# A minibinder against a GntR family regulator from Mobiluncus

The target is a GntR family transcriptional regulator from Mobiluncus, possibly a single domain of it.

Target sequence: MDFDTGTPIWRQLLDDFSRRITSGAWERGSQIPSVRDLSAEYGVNPNTMQKALTELERTGLVASRRGLGRFVTEDIRAVRELGKNLAKTSVRNFITDMKTLGLSLSEAQDLLNSQWKGRD

Starting binder: YYSEEYEGWLGYEDLRILSREAPDPEAWAERNARIAAREARRGHPEDRGIARYALPIFLELLAEARRRNQ

In silico complex, binder last:
Amino acid sequence: MDFDTGTPIWRQLLDDFSRRITSGAWERGSQIPSVRDLSAEYGVNPNTMQKALTELERTGLVASRRGLGRFVTEDIRAVRELGKNLAKTSVRNFITDMKTLGLSLSEAQDLLNSQWKGRD
Amino acid sequence: YYSEEYEGWLGYEDLRILSREAPDPEAWAERNARIAAREARRGHPEDRGIARYALPIFLELLAEARRRNQ
């Protein structure tokens, strides 16, 4: 994963993990990979990874089980709310772009409708 | 090993365990020393701080692994 230099690596990791959870790549109730495996996967030192995982735990999306590792929450409502919160930034950016281009709400809605079917 | 800045960070013994669990502890320590050295010099200040804490530990683990393989 290529990291932006203007944001701490651990924040970018946290965002990526949150997207894995909301997409179901990390299923509710499943065990996530270890600090060792994740740090190797992302090419970051284990302490940078540990910081990201600690912050992920503070959001309530994962919990440590002593001797077993970290597990994604069973709470389907928490995962759905996460997905909505992640989408808010994209929606704000879309609105800004549409207004900059001079498009009305109706025209922006038409674009969303026409494009939604063509994307999975 | 505990401080407010280092709360929840992996200390020497934590990283030693991770190193020994790796299939090739010397390669693991060398790779992480290289990553931490790069992170310590570049990027966001928070990343540099985390890397500066970890780098001397990886270098020590690398030296230990090299001695064991002699």

Every structure and every effect on binding described here is computed, and none has been measured.

## Helix 2 and the loop that follows it

Round 1 tries I35S, which gives a large predicted loss. Ile35, on the binder's second helix, rests against target Val44 and Asn45, whereas serine only grazes Asn45. Binder Glu46 trades its hydrogen bond to target Trp10 for a salt bridge with Arg11, and hydrogen bonds to target Arg36 and Thr48 disappear. A small polar side chain probably covers this patch too poorly to keep its neighbors seated.

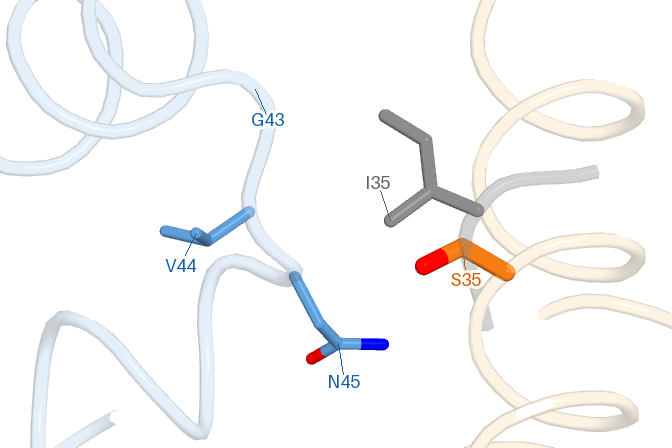
I35S beside target Gly43, Val44 and Asn45, with the old side chain gray, the new one orange and the target's residues blue. Only one of the repeated predictions is pictured each time, with dashes for its possible hydrogen bonds; the text goes by what most predictions agree on, which may be fewer bonds.

With H44L in round 2, computed binding goes down sharply. His44, in the binder loop after helix 2, lies against target Thr7 and Pro8. The leucine variant cannot be placed reliably on the target, so there are no new contacts to read.

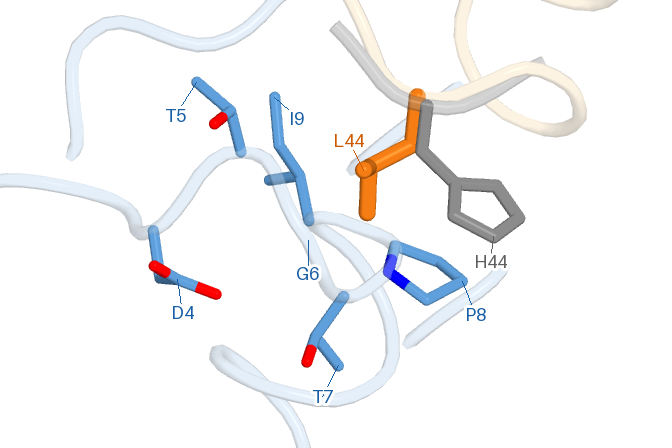
H44L overlaid on the earlier pose, with target residues Asp4 through Ile9.

Round 3 makes H44Q, which also ranks far lower and has no dependable pose. Glutamine keeps some of histidine's hydrogen-bonding ability, so polarity alone seems insufficient. The flat ring may be what fits against target Thr7 and Pro8.

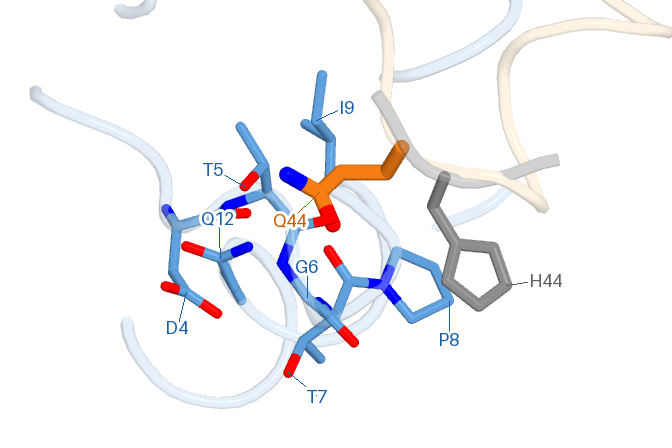
H44Q overlaid on the earlier pose, near target Thr7, Pro8 and Gln12.

## The binder's N-terminus and its helices

S3D, in round 4, is predicted to bind better, and the variant becomes the incumbent. Neither serine nor aspartate at this N-terminal loop position makes steady contact with the target. Elsewhere, binder Glu39 gains a hydrogen bond to the backbone of target Asn45, while binder Gly8 loses its backbone bond to target Gln50. The effect is presumably indirect, and the contacts do not reveal its cause.

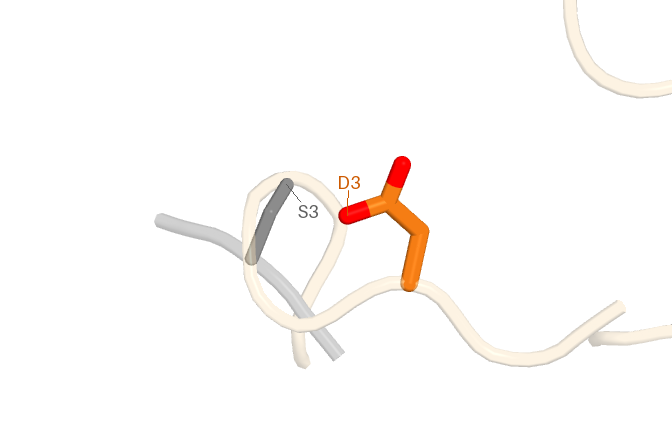
S3D with the old binder overlaid on the new pose and no target residue close enough to draw.

Round 5 combines I35K+R38K+A51S and is predicted to destabilize the complex severely. In the incumbent, Ile35 covers target Gly43, Val44 and Asn45, while binder Arg38 and Ala51 just brush target Gly43 and Asn45, respectively. No convincing pose remains. A charge in place of Ile35 is a plausible cause, but the mutations cannot be separated.

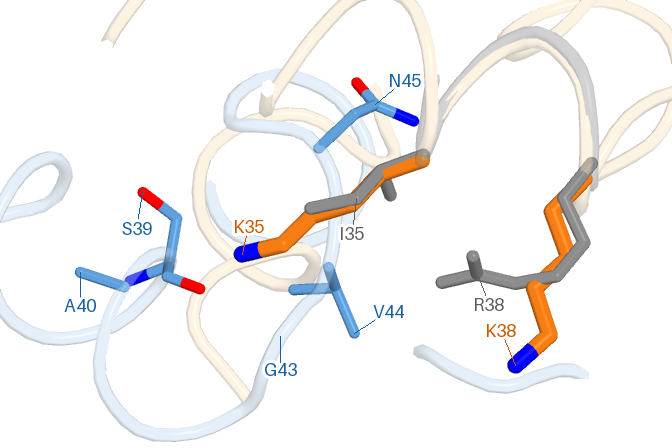
I35K and R38K overlaid on the earlier pose, near target Gly43, Val44 and Asn45.

For P56A in round 6, computed binding is essentially unchanged, and the incumbent stays. This helix 3 position has no lasting target contact with either residue. Binder Gly8 recovers its bond to target Gln50 and binder Ala36 meets target Asn45, without evident benefit.

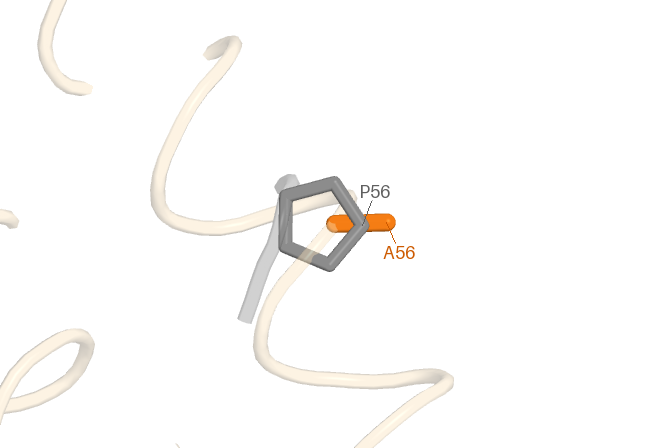
P56A, with no target residue close enough to draw.

## The loops on either side of the interface

Round 7 tests L10R, a large predicted loss. Leu10, in the binder's opening loop, sits against target Pro46, Asn47 and Gln50. Arginine keeps the contact and backbone hydrogen bond with Asn47 but gives up Pro46 and Gln50, and binder Glu39 loses its bond to the target Asn45 backbone. New contacts from binder Tyr6 and Leu18 do not compensate, suggesting that this surface prefers leucine's compact, nonpolar shape.

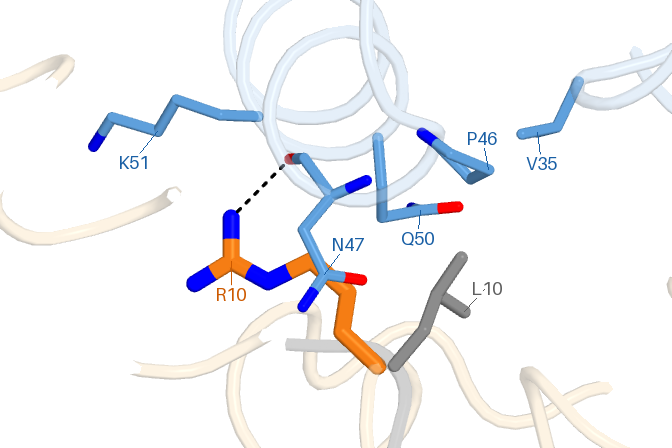
L10R among target Val35, Pro46, Asn47, Gln50 and Lys51.

In round 8, G11T+H44L+A65V ranks lower than the incumbent. Binder positions 11 and 65 stay clear of the target, while Leu44 now lies along target Gly6, Thr7 and Pro8. The drop is milder than for H44L alone, but the companions and the Asp3 background both differ. Leucine can evidently reach this loop, which does not make it histidine's equal.

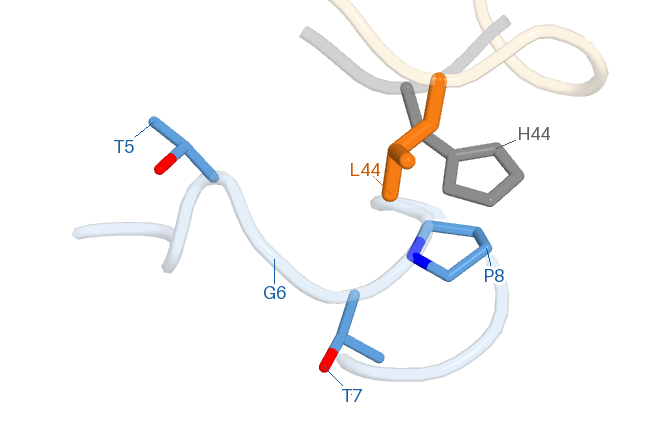
H44L against target Thr5, Gly6, Thr7 and Pro8.

H44R, in round 9, is predicted to bind much worse. The contact of His44 with target Thr7 and Pro8 gives way to an uncertain pose. Since leucine, glutamine and arginine all rank lower, the compact imidazole ring looks hard to replace.

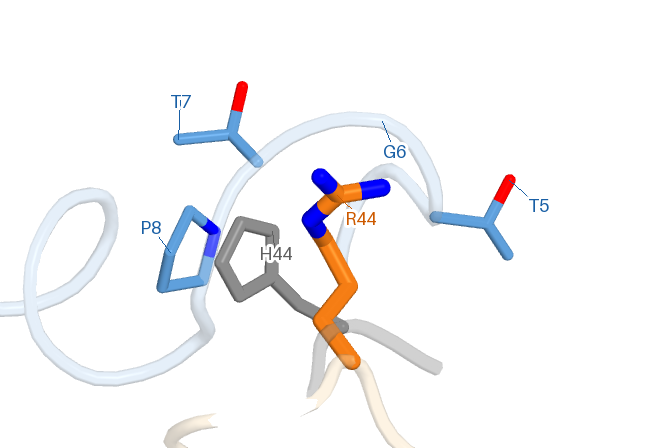
H44R near target Thr5, Gly6, Thr7 and Pro8.

## The rim and the start of helix 3

Round 10 makes R31Y, which ranks about level with the incumbent and is not kept. Arg31, on helix 2, donates a hydrogen bond to the backbone of target Ala40, whereas tyrosine merely skims target Gly43. Binder Gly8 again bonds to target Gln50. The arginine's bond appears dispensable.

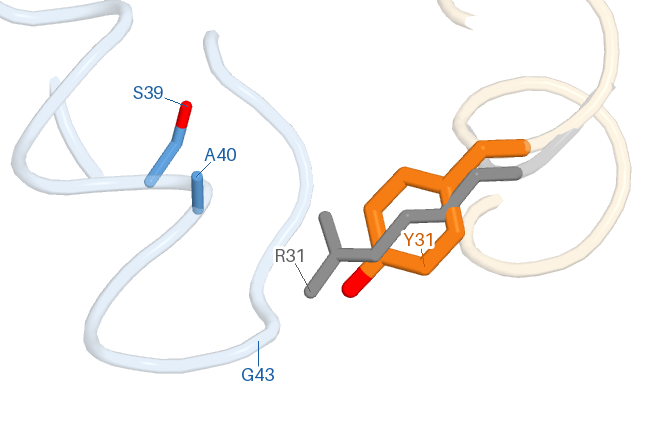
R31Y beside target Ser39, Ala40 and Gly43.

Computed binding goes down steeply with D47V in round 11. Asp47, early in the binder's third helix, contacts target Pro8 and Ile9 and hydrogen-bonds to the Ile9 backbone. The valine variant has no trustworthy pose. An exposed backbone NH at the start of a helix welcomes a carboxylate, and valine would probably cover it without supplying a partner.

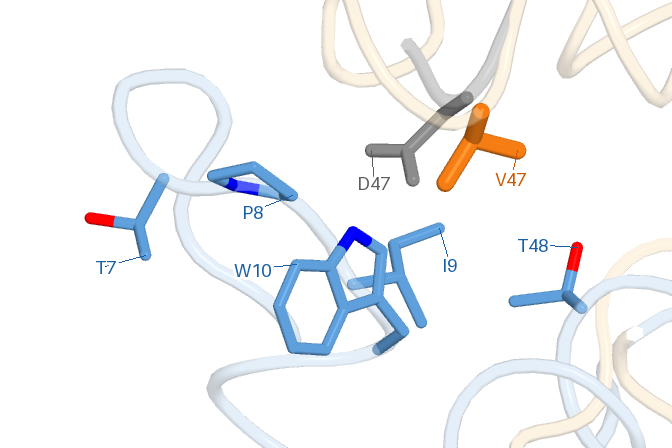
D47V overlaid on the earlier pose, near target Pro8, Ile9, Trp10 and Thr48.

Round 12 brings E21S, with no appreciable predicted change, so the incumbent stands. Glu21, on helix 1, hardly reaches target Arg36, while Ser21 bonds to it through the binder backbone, which needs no particular side chain. The bond from binder Gly8 to target Gln50 also returns, once more without a better ranking.

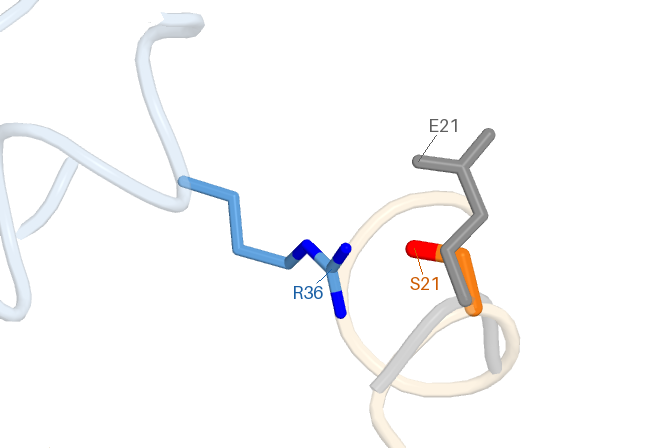
E21S beside target Arg36.

Round 13 joins L15F+H44F+D47V for a large predicted loss and no reliable pose. It replaces binder Leu15 against target Pro46, His44 against target Thr7 and Pro8, and Asp47 at the target Ile9 backbone. D47V alone already ranks far lower, so this says little about either phenylalanine.

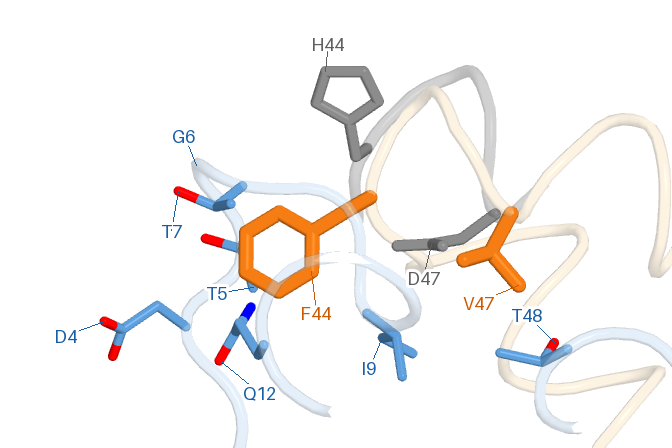
D47V and H44F overlaid on the earlier pose, near target Thr7, Ile9, Gln12 and Thr48.

## Helices 2 and 3 around target Asn45 and Asn47

I50Y, in round 14, is predicted to destabilize the complex greatly. Ile50, on the binder's third helix, fits against target Asn47 and Lys51. Tyrosine leaves the pose unresolved, possibly because its long, rigid ring needs more room than the site offers.

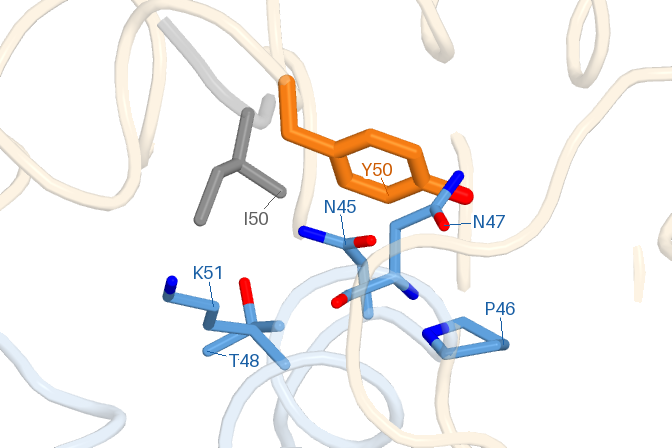
I50Y overlaid on the earlier pose, near target Asn47, Thr48 and Lys51.

Round 15 tries I35V+R38K+E39F, which ranks far lower. Binder Glu39 hydrogen-bonds to target Thr48 and to both the side chain and backbone of target Asn45. Phenylalanine loses these bonds and instead leans on target Ile9. Binder Val35 only grazes target Gly43 and Asn45, Lys38 has no steady contact, and Asn32 leaves target Pro46. The missing polar network is a likely contributor, though no mutation is isolated.

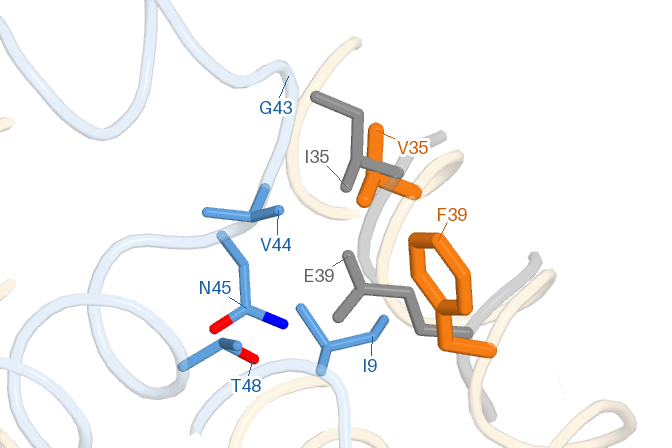
E39F and I35V with target Ile9, Gly43, Val44, Asn45 and Thr48.

In round 16, G11T+G49L+P56A gives a predicted gain and becomes the incumbent. None of these binder positions holds a steady target contact before or after, but binder Ala36 now meets target Asn45 and binder Glu39 meets target Val44. Replacing glycine and proline in helix 3 with good helix formers may steady the fold. P56A alone was neutral, however, and neither glycine mutation is tested alone, so the credit belongs to the set.

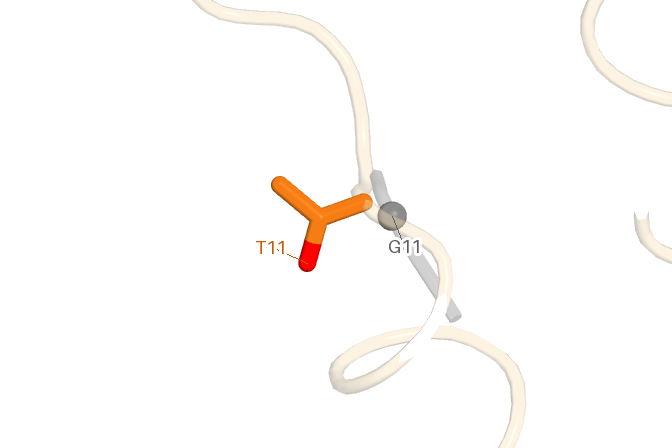
G11T, with no target residue close enough to draw.

Round 17 makes N32L+D47I+A54L, and computed binding goes far down, with no credible pose. Binder Asn32 had rested on target Pro46, Ala54 had lightly touched target Asn45 and Asn47, and Asp47 had bonded to the target Ile9 backbone. Losing that carboxylate echoes D47V, although crowding by either leucine could contribute.

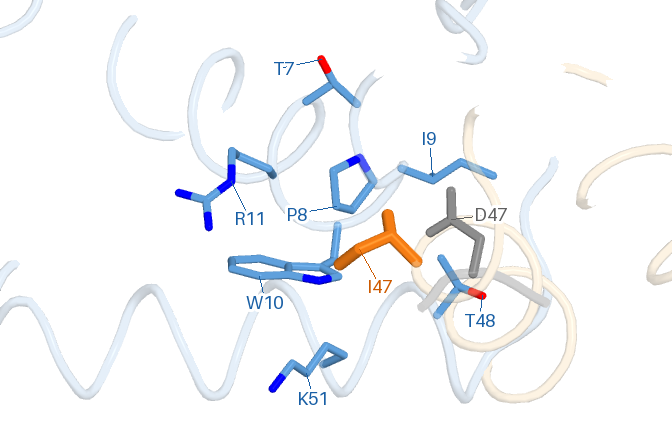
D47I overlaid on the earlier pose, near target Pro8, Ile9, Trp10 and Thr48.

With L18V+A36G+E39D in round 18, the design is predicted to bind far worse. Binder Val18 touches target Arg36 but lacks the backbone bond made by Leu18, and Gly36 loses target Asn45. Asp39 keeps the charge of Glu39 yet holds none of its contacts, suggesting that reach matters. Binder Trp28 and Ile50 also slip off target Pro46 and Lys51, respectively. Glycine may loosen helix 2 as well, so the cause is not settled.

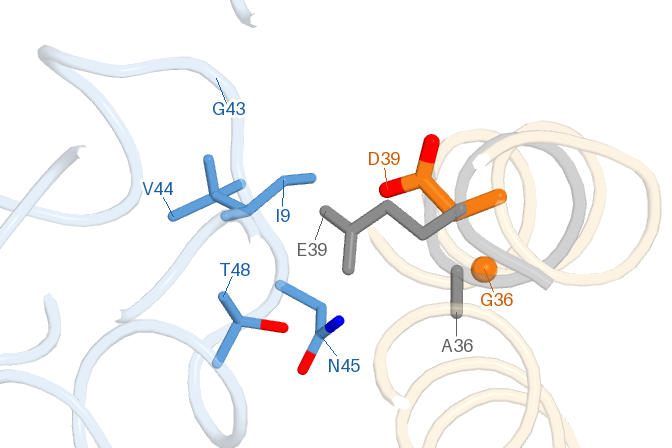
E39D and A36G with target Ile9, Gly43, Val44, Asn45 and Thr48.

Round 19 tests W9F+I35A+I50P, a predicted loss. Binder Phe9 settles against target Lys51, which Trp9 only brushed. Ala35 keeps target Val44 and Asn45 but loses Gly43, and Pro50 gives up target Asn47 and Lys51. Binder Leu10 no longer packs against target Asn47, and binder Glu46 loses its bond to target Trp10. Thinner packing may explain the result, though the contacts do not show why it is milder than I35S alone.

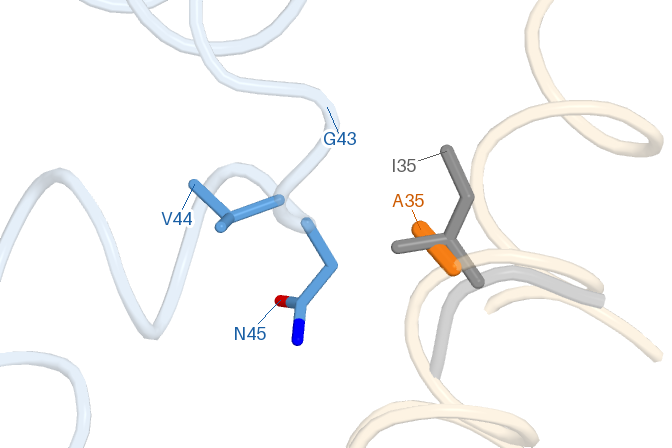
I35A beside target Gly43, Val44 and Asn45.

## The complex as a whole

The best design is that of round 16, carrying S3D+G11T+G49L+P56A. It ranks higher than the starting binder and has a confidently predicted interface, although none of its mutated residues steadily touches the target.

Final binder: YYDEEYEGWLTYEDLRILSREAPDPEAWAERNARIAAREARRGHPEDRLIARYALAIFLELLAEARRRNQ

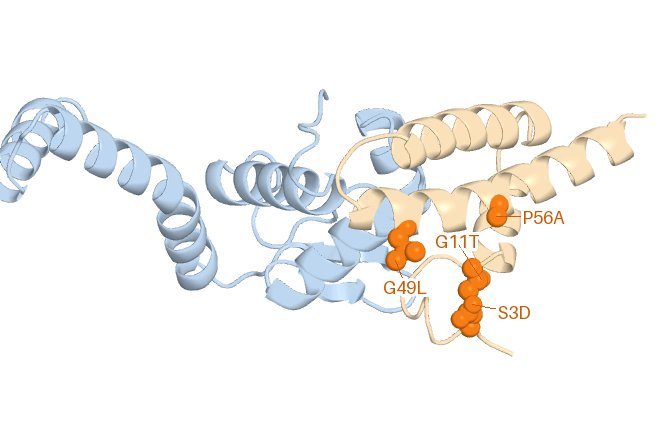
The final complex, with the target pale blue, the binder pale orange and the side chains that differ from the start as orange spheres.

The predictions favor a binder that grips both the target's Thr7 to Trp10 stretch and its Gly43 to Lys51 stretch. At the first, they favor histidine at binder position 44 against Thr7 and Pro8, and aspartate at 47 to bond with the Ile9 backbone. At the second, they favor branched aliphatic side chains: Leu10 over Pro46 and Gln50, Ile35 over Gly43 to Asn45, and Ile50 against Asn47 and Lys51. Binder Glu39 appears to supply the charge and length needed for target Asn45 and Thr48, though it is changed only in combinations. Binder Leu15, Trp28, Asn32 and Phe58 surround target Pro46, but their individual worth is untested.

The predictions disfavor a charge at binder position 10, a small polar residue at 35, a bulky aromatic at 50, a hydrophobic residue at 47, and every replacement tried at 44. Positions 21 and 31 tolerate the substitutions tried, and the predicted gains come from leaving the contact residues intact while changing the scaffold around them.